The binder covers a helical surface on a RinA family phage transcriptional regulator from Eubacteriales, where aromatic and aliphatic side chains lie among charged ones. All structures and outcomes here are computed, and none has been checked by experiment.

Target sequence: MQAEEIMEKKIASAMEVCKKYNRIKADGKKAEAVWKYNLDMAADAKYPKETEMYEEYADKALAGFKASIKWLKIVDRAMRMVLPYEAEQVLIQHFVEGKPLKSIRGGRNQYMSRTTATKYKKIGIQKLADNISSVEADLKKLEETLENSL

Starting binder, a nanobody: QVQLVESGGGLVQPGGSLRLSCAASGFYVSNYLMGWFRQDPGKEREFVAALSPVDDSTAYADSVKGRFTISRDNAKNTLYLQMNNPKPEDTAVYYCARSTEWGLDLTVSEVDYWGQGTQVTVSS

In silico complex, binder last:
């Protein structure tokens, strides 16, 4: 595989990480709710086999919640390492906070033009790809754990 | 039936070490916020340590930080308190505690099951 194709795949993977950020966060909250629900059910269960079943379901859901927390911590750190500051801010404000590109604020809390925000989005994703390249397998494993818990 | 059974208490000399165990049955320790409290006669139970089920983070009372370590063994379904360099003021009955909350600022009102306690006495 040529070096250009490898880099293009890493950039595409980083874009997918950005796009799924809030879904991972929401799925983590669902896993937390499933964990708590099953603990409540275990407390109300009449029979030891039912209690054990709910404890096992709670254990699986908790694993998903933990995976979501770790995934978010890894990605948050990787985004915070992005330079320049404007590129970091476009990633956070657009993908994490959900702001449209026309609403992104840069230094001194001033709006960027859409053209400038689009430029820094591209730079931000390229830098993010570099920052997560060594942990892409870890991120995928955490995603699978979360998906399997739900 | 939820049960918490503490063991490992006894007499220890200052500067020594002691490990308390809490064998749990009827639930998985890994699913719950687990903690240790202690109590002097005539006083309320005092927080010692907590271990989060979510991220395995820990919290300690200031009086025991750096000396005590909370941990668990999921295969044995057992919670531990490692007491290094104990002091005479650590003399108390130590209680294992479970909570369905998960924040590390565990209070007595948040505990839903207690063990029977194990006496630790630190000689002078």
């Amino acid at each position: 595989m040529q070096a250009e194709e490898i880099m293009e795949k890493k950039i595409a993977s980083a874009m997918e990480v950005c796009k799924k950020y809030n879904r991972i966060k929401a799925d983590g909250k669902k896993a937390e709710a499933v964990w708590k629900y099953n603990l409540d059910m275990a407390a109300d269960a009449k029979y030891p086999k039912e209690t054990e079943m709910y404890e096992e379901y709670a254990d699986k859901a908790l694993a998903g919640f933990k995976a979501s927390i770790k995934w978010l911590k890894i990605v948050d750190r990787a985004m915070r390492m992005v330079l320049p500051y404007e590129a970091e801010q476009v990633l956070i404000q657009h993908f994490v906070e959900g702001k449209p590109l026309k609403s992104i604020r840069g230094g001194r809390n001033q709006y960027m033009s859409r053209t400038t925000a689009t430029k820094y989005k591209k730079i931000g994703i390229q830098k993010l790809a570099d920052n997560i390249s060594s942990v892409e397998a870890d991120l995928k494993k955490l995603e699978e754990t979360l998906e399997n818990s739900l | 039936q939820v049960q918490l059974v503490e063991s490992g208490g006894g007499l220890v000399q200052p500067g020594g070490s002691l490990r308390l165990s809490c064998a749990a049955s009827g639930f998985y320790v890994s699913n719950y916020l687990m903690g240790w409290f202690r109590q002097d006669p005539g006083k309320e139970r005092e927080f010692v340590a907590a271990l989060s089920p979510v991220d395995d983070s820990t919290a300690y009372a200031d009086s025991v930080k750096g000396r005590f370590t909370i941990s668990r063994d999921n295969a044995k379904n057992t919670l531990y308190l490692q007491m290094n360099n104990p002091k005479p003021e650590d003399t108390a009955v130590y209680y294992c505690a479970r909570s369905t909350e998960w924040g590390l600022d565990l209070t007595v009102s948040e505990v839903d099951y207690w063990g029977q306690g194990t006496q630790v006495t630190v000689s002078s």

Numbering runs sequentially along each chain, without an antibody scheme. Every change is made in the binder, and each mutant is built from and compared with the incumbent, the best design so far.

## Mutant 1: Y32F

Does the binder bind the target better with Y32F?

Result: No, it is predicted to bind far worse. Tyr32 in CDR1 rests against the target's Leu39 and Glu55 and hydrogen bonds to that glutamate. Phenylalanine lacks only the hydroxyl, yet no reliable pose emerges, suggesting that Glu55 needs a polar partner here.

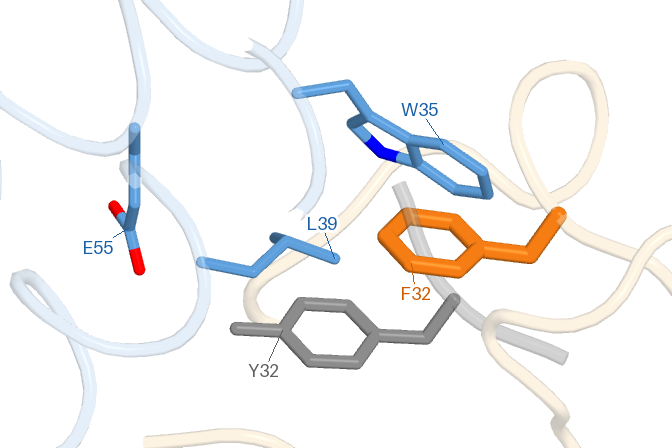
Y32F near the target's Trp35, Leu39 and Glu55, with the old side chain gray, the new one orange and target residues blue. Only one of the repeated predictions is pictured each time, with dashes for its possible hydrogen bonds; the description keeps to bonds found in a majority of the models.

## Mutant 2: V54W and W102D

Do V54W and W102D leave affinity intact?

Result: No, predicted affinity drops sharply. Val54 in CDR2 and Trp102 in CDR3 both lie against the target's Trp35 and Phe65, and Trp102 hydrogen bonds to its Glu32. The mutant finds no convincing placement. Crowding at 54 or charge beside the aromatic rings could be responsible.

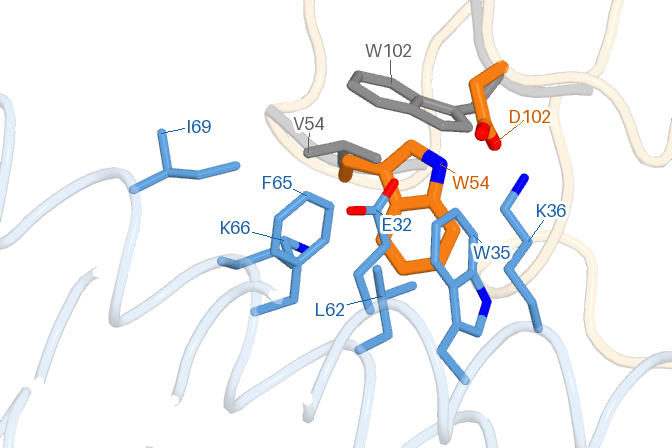
V54W and W102D laid onto the earlier pose, near the target's Glu32, Trp35 and Phe65.

## Mutant 3: N31I

Does N31I make a stronger binder, a weaker one, or no difference?

Result: A much weaker binder is predicted. Asn31 in CDR1 nestles against the target's Leu39, Ala58 and Asp59, with hydrogen bonds to Trp35, Glu55 and Asp59, some involving backbone atoms. Isoleucine's side chain cannot hydrogen bond, which may explain why the pose becomes uncertain.

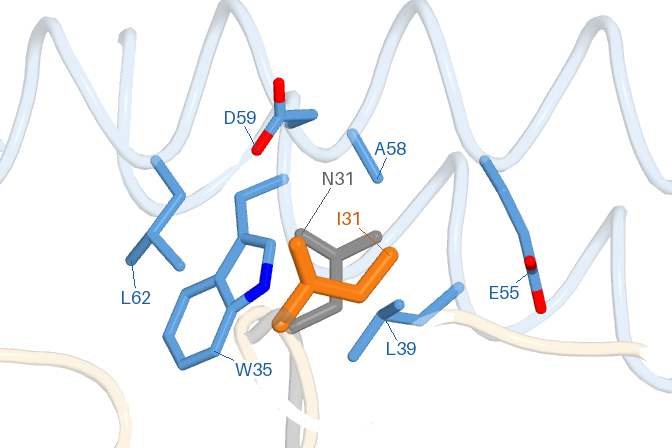
N31I near the target's Trp35, Glu55 and Asp59.

## Mutant 4: G26I and V54S

How do G26I and V54S affect complex formation?

Result: It is predicted to be strongly disfavoured. Gly26 in CDR1 only grazes the target's Thr51, while Val54 meets its Trp35 and Phe65. No dependable pose remains. Serine offers those rings less nonpolar surface, but replacing glycine could also strain CDR1.

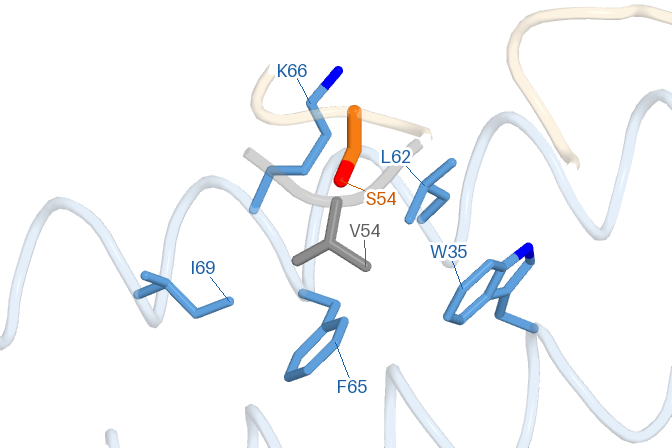
V54S laid onto the earlier pose, near the target's Trp35 and Phe65.

## Mutant 5: N31S

Does the binder bind better with N31S?

Result: No, far worse in the prediction, with no settled pose. Serine is polar but shorter, and probably cannot reproduce the asparagine's bonding around the target's Glu55 and Asp59.

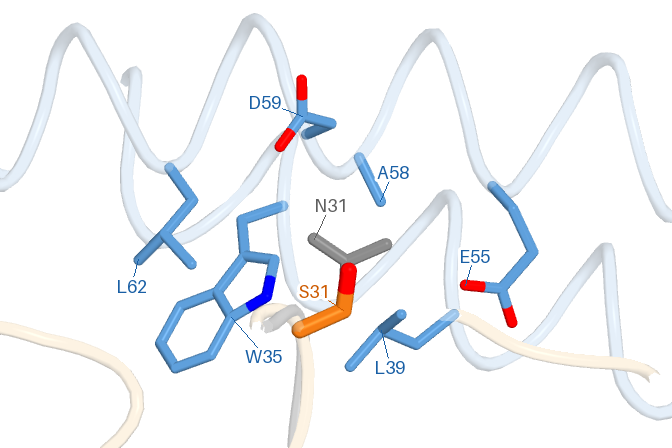
N31S laid onto the earlier pose, near the target's Trp35, Glu55 and Asp59.

## Mutant 6: Y28D and T100W

Does affinity survive Y28D and T100W?

Result: No, computed affinity falls steeply. Tyr28 in CDR1 leans on the target's Glu55 and bonds to it through the backbone, while Thr100 in CDR3 brushes its Lys36. The mutant cannot be placed reliably. Aspartate may repel the acidic surface, or tryptophan may disturb CDR3.

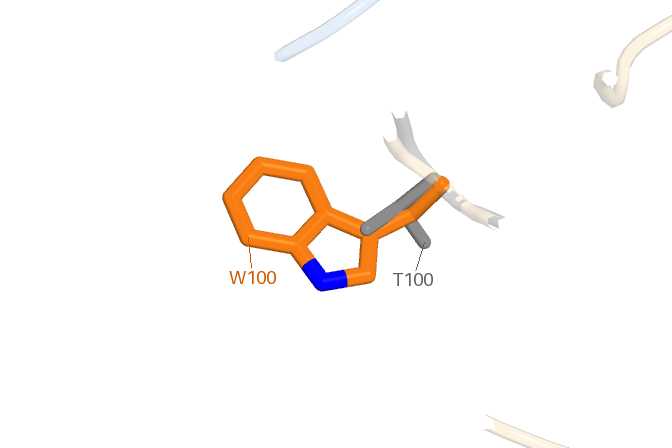
T100W laid onto the earlier pose, with no target residue close enough to draw.

## Mutant 7: Y28F and Y32F

With Y28F and Y32F, is binding stronger, weaker or unchanged?

Result: Much weaker, as modelled. Both CDR1 tyrosines contact the target's Glu55, and without their hydroxyls no clear pose emerges. Y32F does this alone, so the effect of Y28F stays unknown.

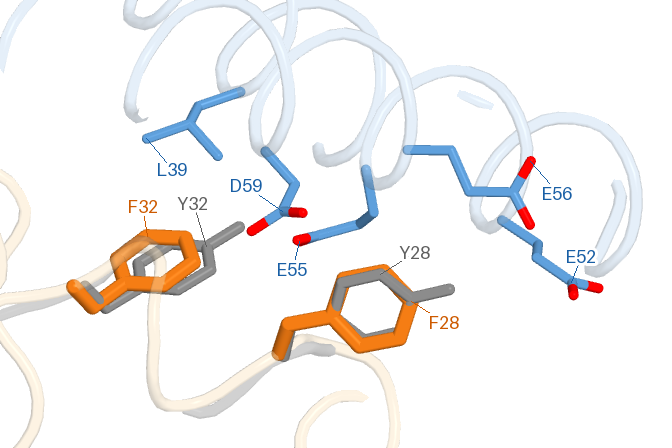
Y28F and Y32F near the target's Leu39, Glu55 and Glu56.

## Mutant 8: Y28D and N31T

What do Y28D and N31T do to complex formation?

Result: They are predicted to disfavour it heavily, leaving no trustworthy pose. Aspartate brings negative charge toward the target's Glu55, and threonine lacks the amide that Asn31 offers there. Either could account for the loss.

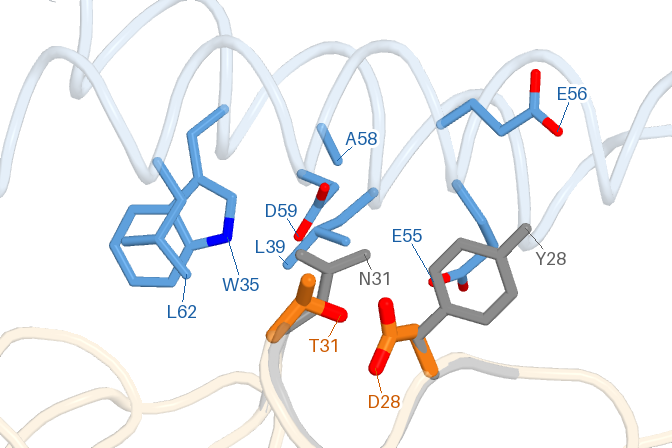
N31T and Y28D laid onto the earlier pose, near the target's Glu55, Glu56 and Asp59.

## Mutant 9: D55E

Does the binder bind better with D55E?

Result: Yes, it is predicted to bind better. The binder's Asp55 in CDR2 scarcely reaches the target's Lys73, whereas glutamate forms a salt bridge with it. The extra methylene apparently brings the same charge within range. This mutant becomes the incumbent.

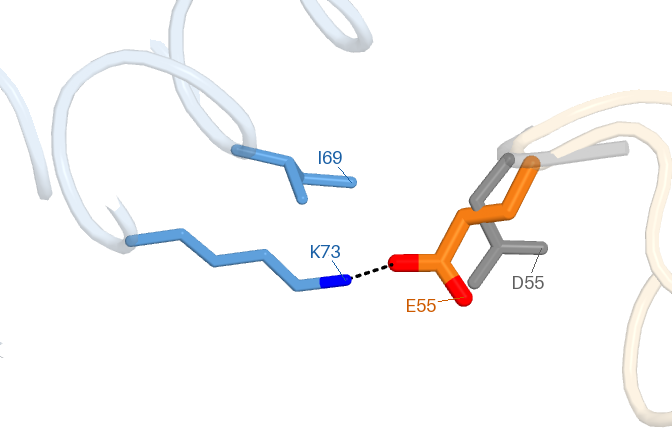
D55E near the target's Ile69 and Lys73.

## Mutant 10: Y28K

Does Y28K leave affinity intact?

Result: No, predicted affinity drops greatly. In the incumbent, Tyr28 lies against the target's Glu55 and Glu56 and hydrogen bonds to Glu56. Lysine keeps the backbone bond to Glu55 and forms salt bridges with Glu56 and Asp59. These appear not to make up for the ring's lost packing.

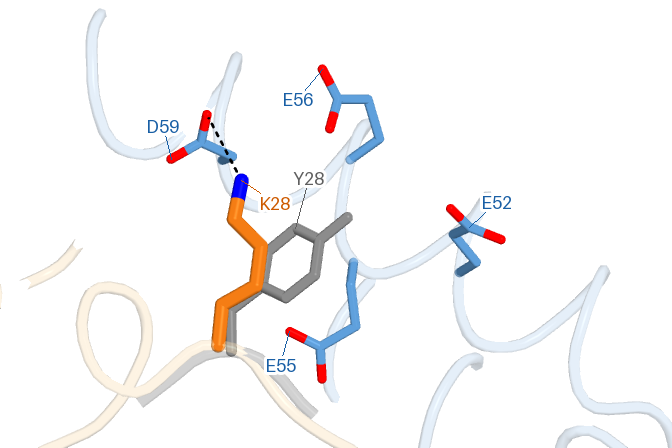
Y28K near the target's Glu55, Glu56 and Asp59.

## Mutant 11: N31V and E55Y

Do N31V and E55Y strengthen binding, weaken it, or leave it alone?

Result: They are predicted to weaken it severely, and the pose is no longer credible. Valine removes Asn31's amide, and tyrosine cannot keep the salt bridge from the binder's Glu55 to the target's Lys73. Their shares in the loss cannot be separated.

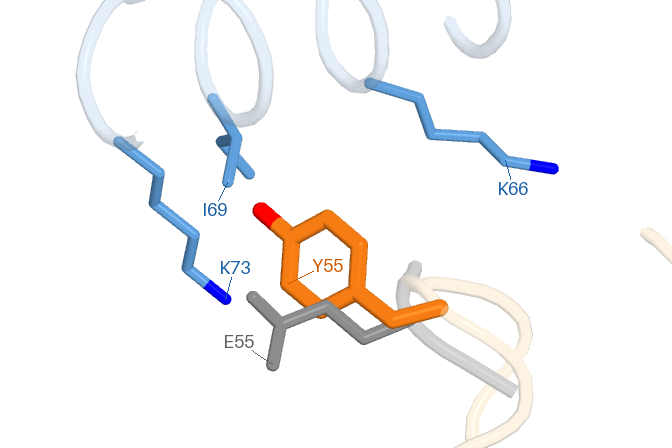
E55Y laid onto the earlier pose, near the target's Lys66, Ile69 and Lys73.

## Mutant 12: V54A

How does V54A affect complex formation?

Result: It is predicted to be strongly disfavoured, with no stable placement. Alanine is still nonpolar but smaller, so valine's methyl groups probably fill necessary space against the target's Trp35 and Phe65.

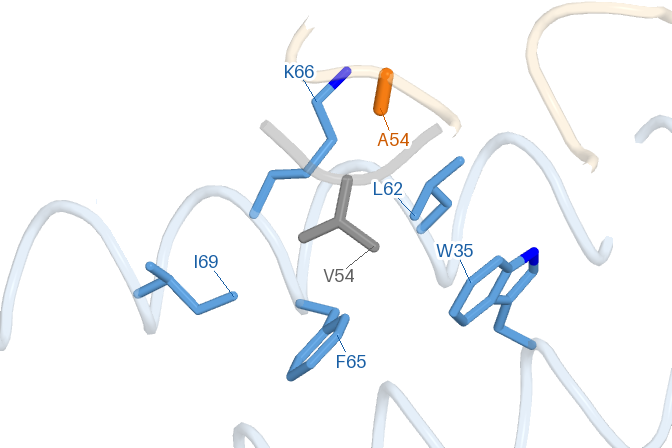
V54A laid onto the earlier pose, near the target's Trp35 and Phe65.

## Mutant 13: Y28L and V54I

Does the binder bind better with Y28L and V54I?

Result: No, it is predicted to bind worse. Ile54 still meets the target's Trp35 and Phe65. Leu28 keeps contact with the target's Glu55 but trades Glu56 for Asp59. Elsewhere, binder Ser30 bonds to target Asp59 and binder Asp56 pairs with target Lys66, while Asn31 loses its backbone bond to Trp35 and Trp102 leaves Phe65. Neither change can be singled out.

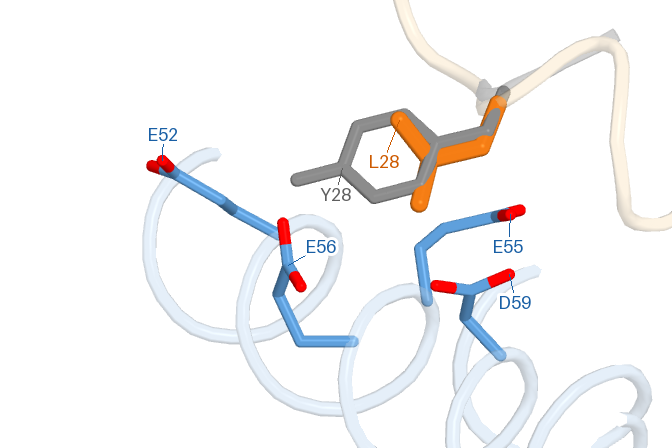
Y28L near the target's Glu55, Glu56 and Asp59.

## Mutant 14: E101R

Is affinity unchanged by E101R?

Result: No, predicted affinity actually increases. Glu101 in CDR3 only skims the target's Lys36, and arginine makes no consistent contact, so direct contacts do not explain the gain. The binder's Tyr28 and Ser30 now engage the target's Asp59, Tyr28 loses its bond to Glu56, and Trp102 exchanges Phe65 for Leu39. Reversing the charge may suit this largely acidic surface. The mutant becomes the incumbent, retaining D55E.

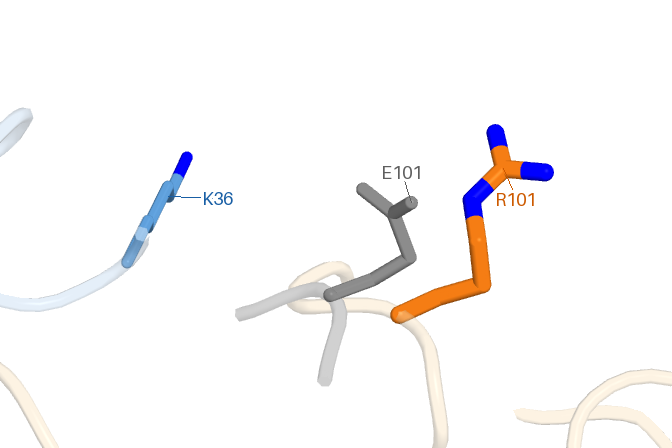
E101R near the target's Lys36.

## Mutant 15: Y32R and T100S

Do Y32R and T100S make a stronger binder, a weaker one, or no difference?

Result: A much stronger binder is predicted. Arg32 replaces tyrosine's packing and hydrogen bond with a salt bridge to the target's Glu55. Ser100 lightly touches the target's Leu39 and Ala43, where threonine had no lasting contact.

The pose shifts: the binder's Arg98 also pairs with target Glu55, Ser30 bonds through its backbone to Lys66, and Pro53 meets Leu62, while Tyr28 lets go of Glu55 and Asp59. Arginine plausibly supplies the polar partner that phenylalanine could not, though neither change is tested alone. Both are kept.

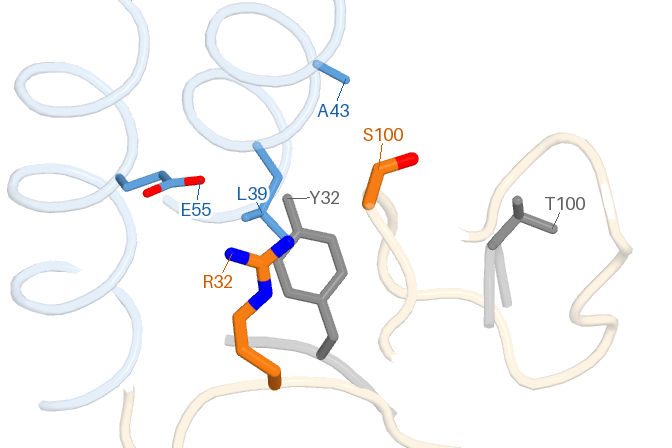
Y32R and T100S near the target's Leu39, Ala43 and Glu55.

## The resulting design

The best design carries Y32R, D55E, T100S and E101R. It is predicted to bind far better than the starting nanobody, with a confidently modelled interface.

Final sequence: QVQLVESGGGLVQPGGSLRLSCAASGFYVSNRLMGWFRQDPGKEREFVAALSPVEDSTAYADSVKGRFTISRDNAKNTLYLQMNNPKPEDTAVYYCARSSRWGLDLTVSEVDYWGQGTQVTVSS

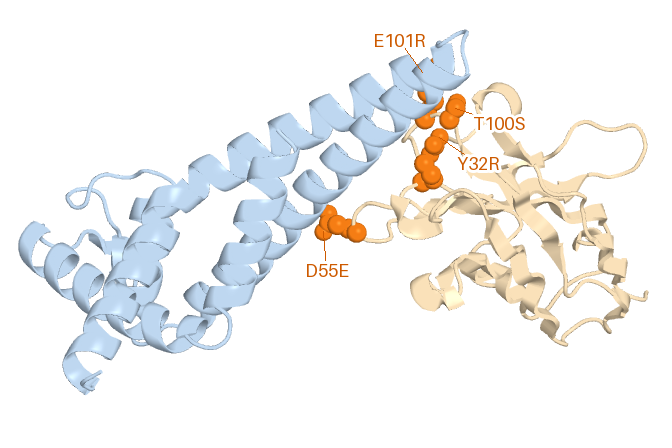
The whole final complex, with the target pale blue, the binder pale orange and side chains that differ from the start as orange spheres.

## What this target wants

The predictions favor a nonpolar centre flanked by complementary charges. At the centre, the binder's Pro53, Val54 and Trp102 gather around the target's Trp35, reaching Leu62, Phe65 and Leu39 respectively. Valine is the best-supported choice at 54, where alanine is too small to hold the modelled pose.

Around this centre, the binder's Arg32 and Arg98 pair with the target's Glu55, and Arg101, in the final pose, pairs with Asp40 and Asp44. Binder position 55 favors an acid long enough to reach the target's Lys73.

The predictions also favor keeping Asn31, which ends up against the target's Asp59, since every mutant replacing it fares far worse. They argue against phenylalanine at 32, and against adding charge simply because a partner is near: Lys28 makes salt bridges yet is predicted to weaken binding greatly.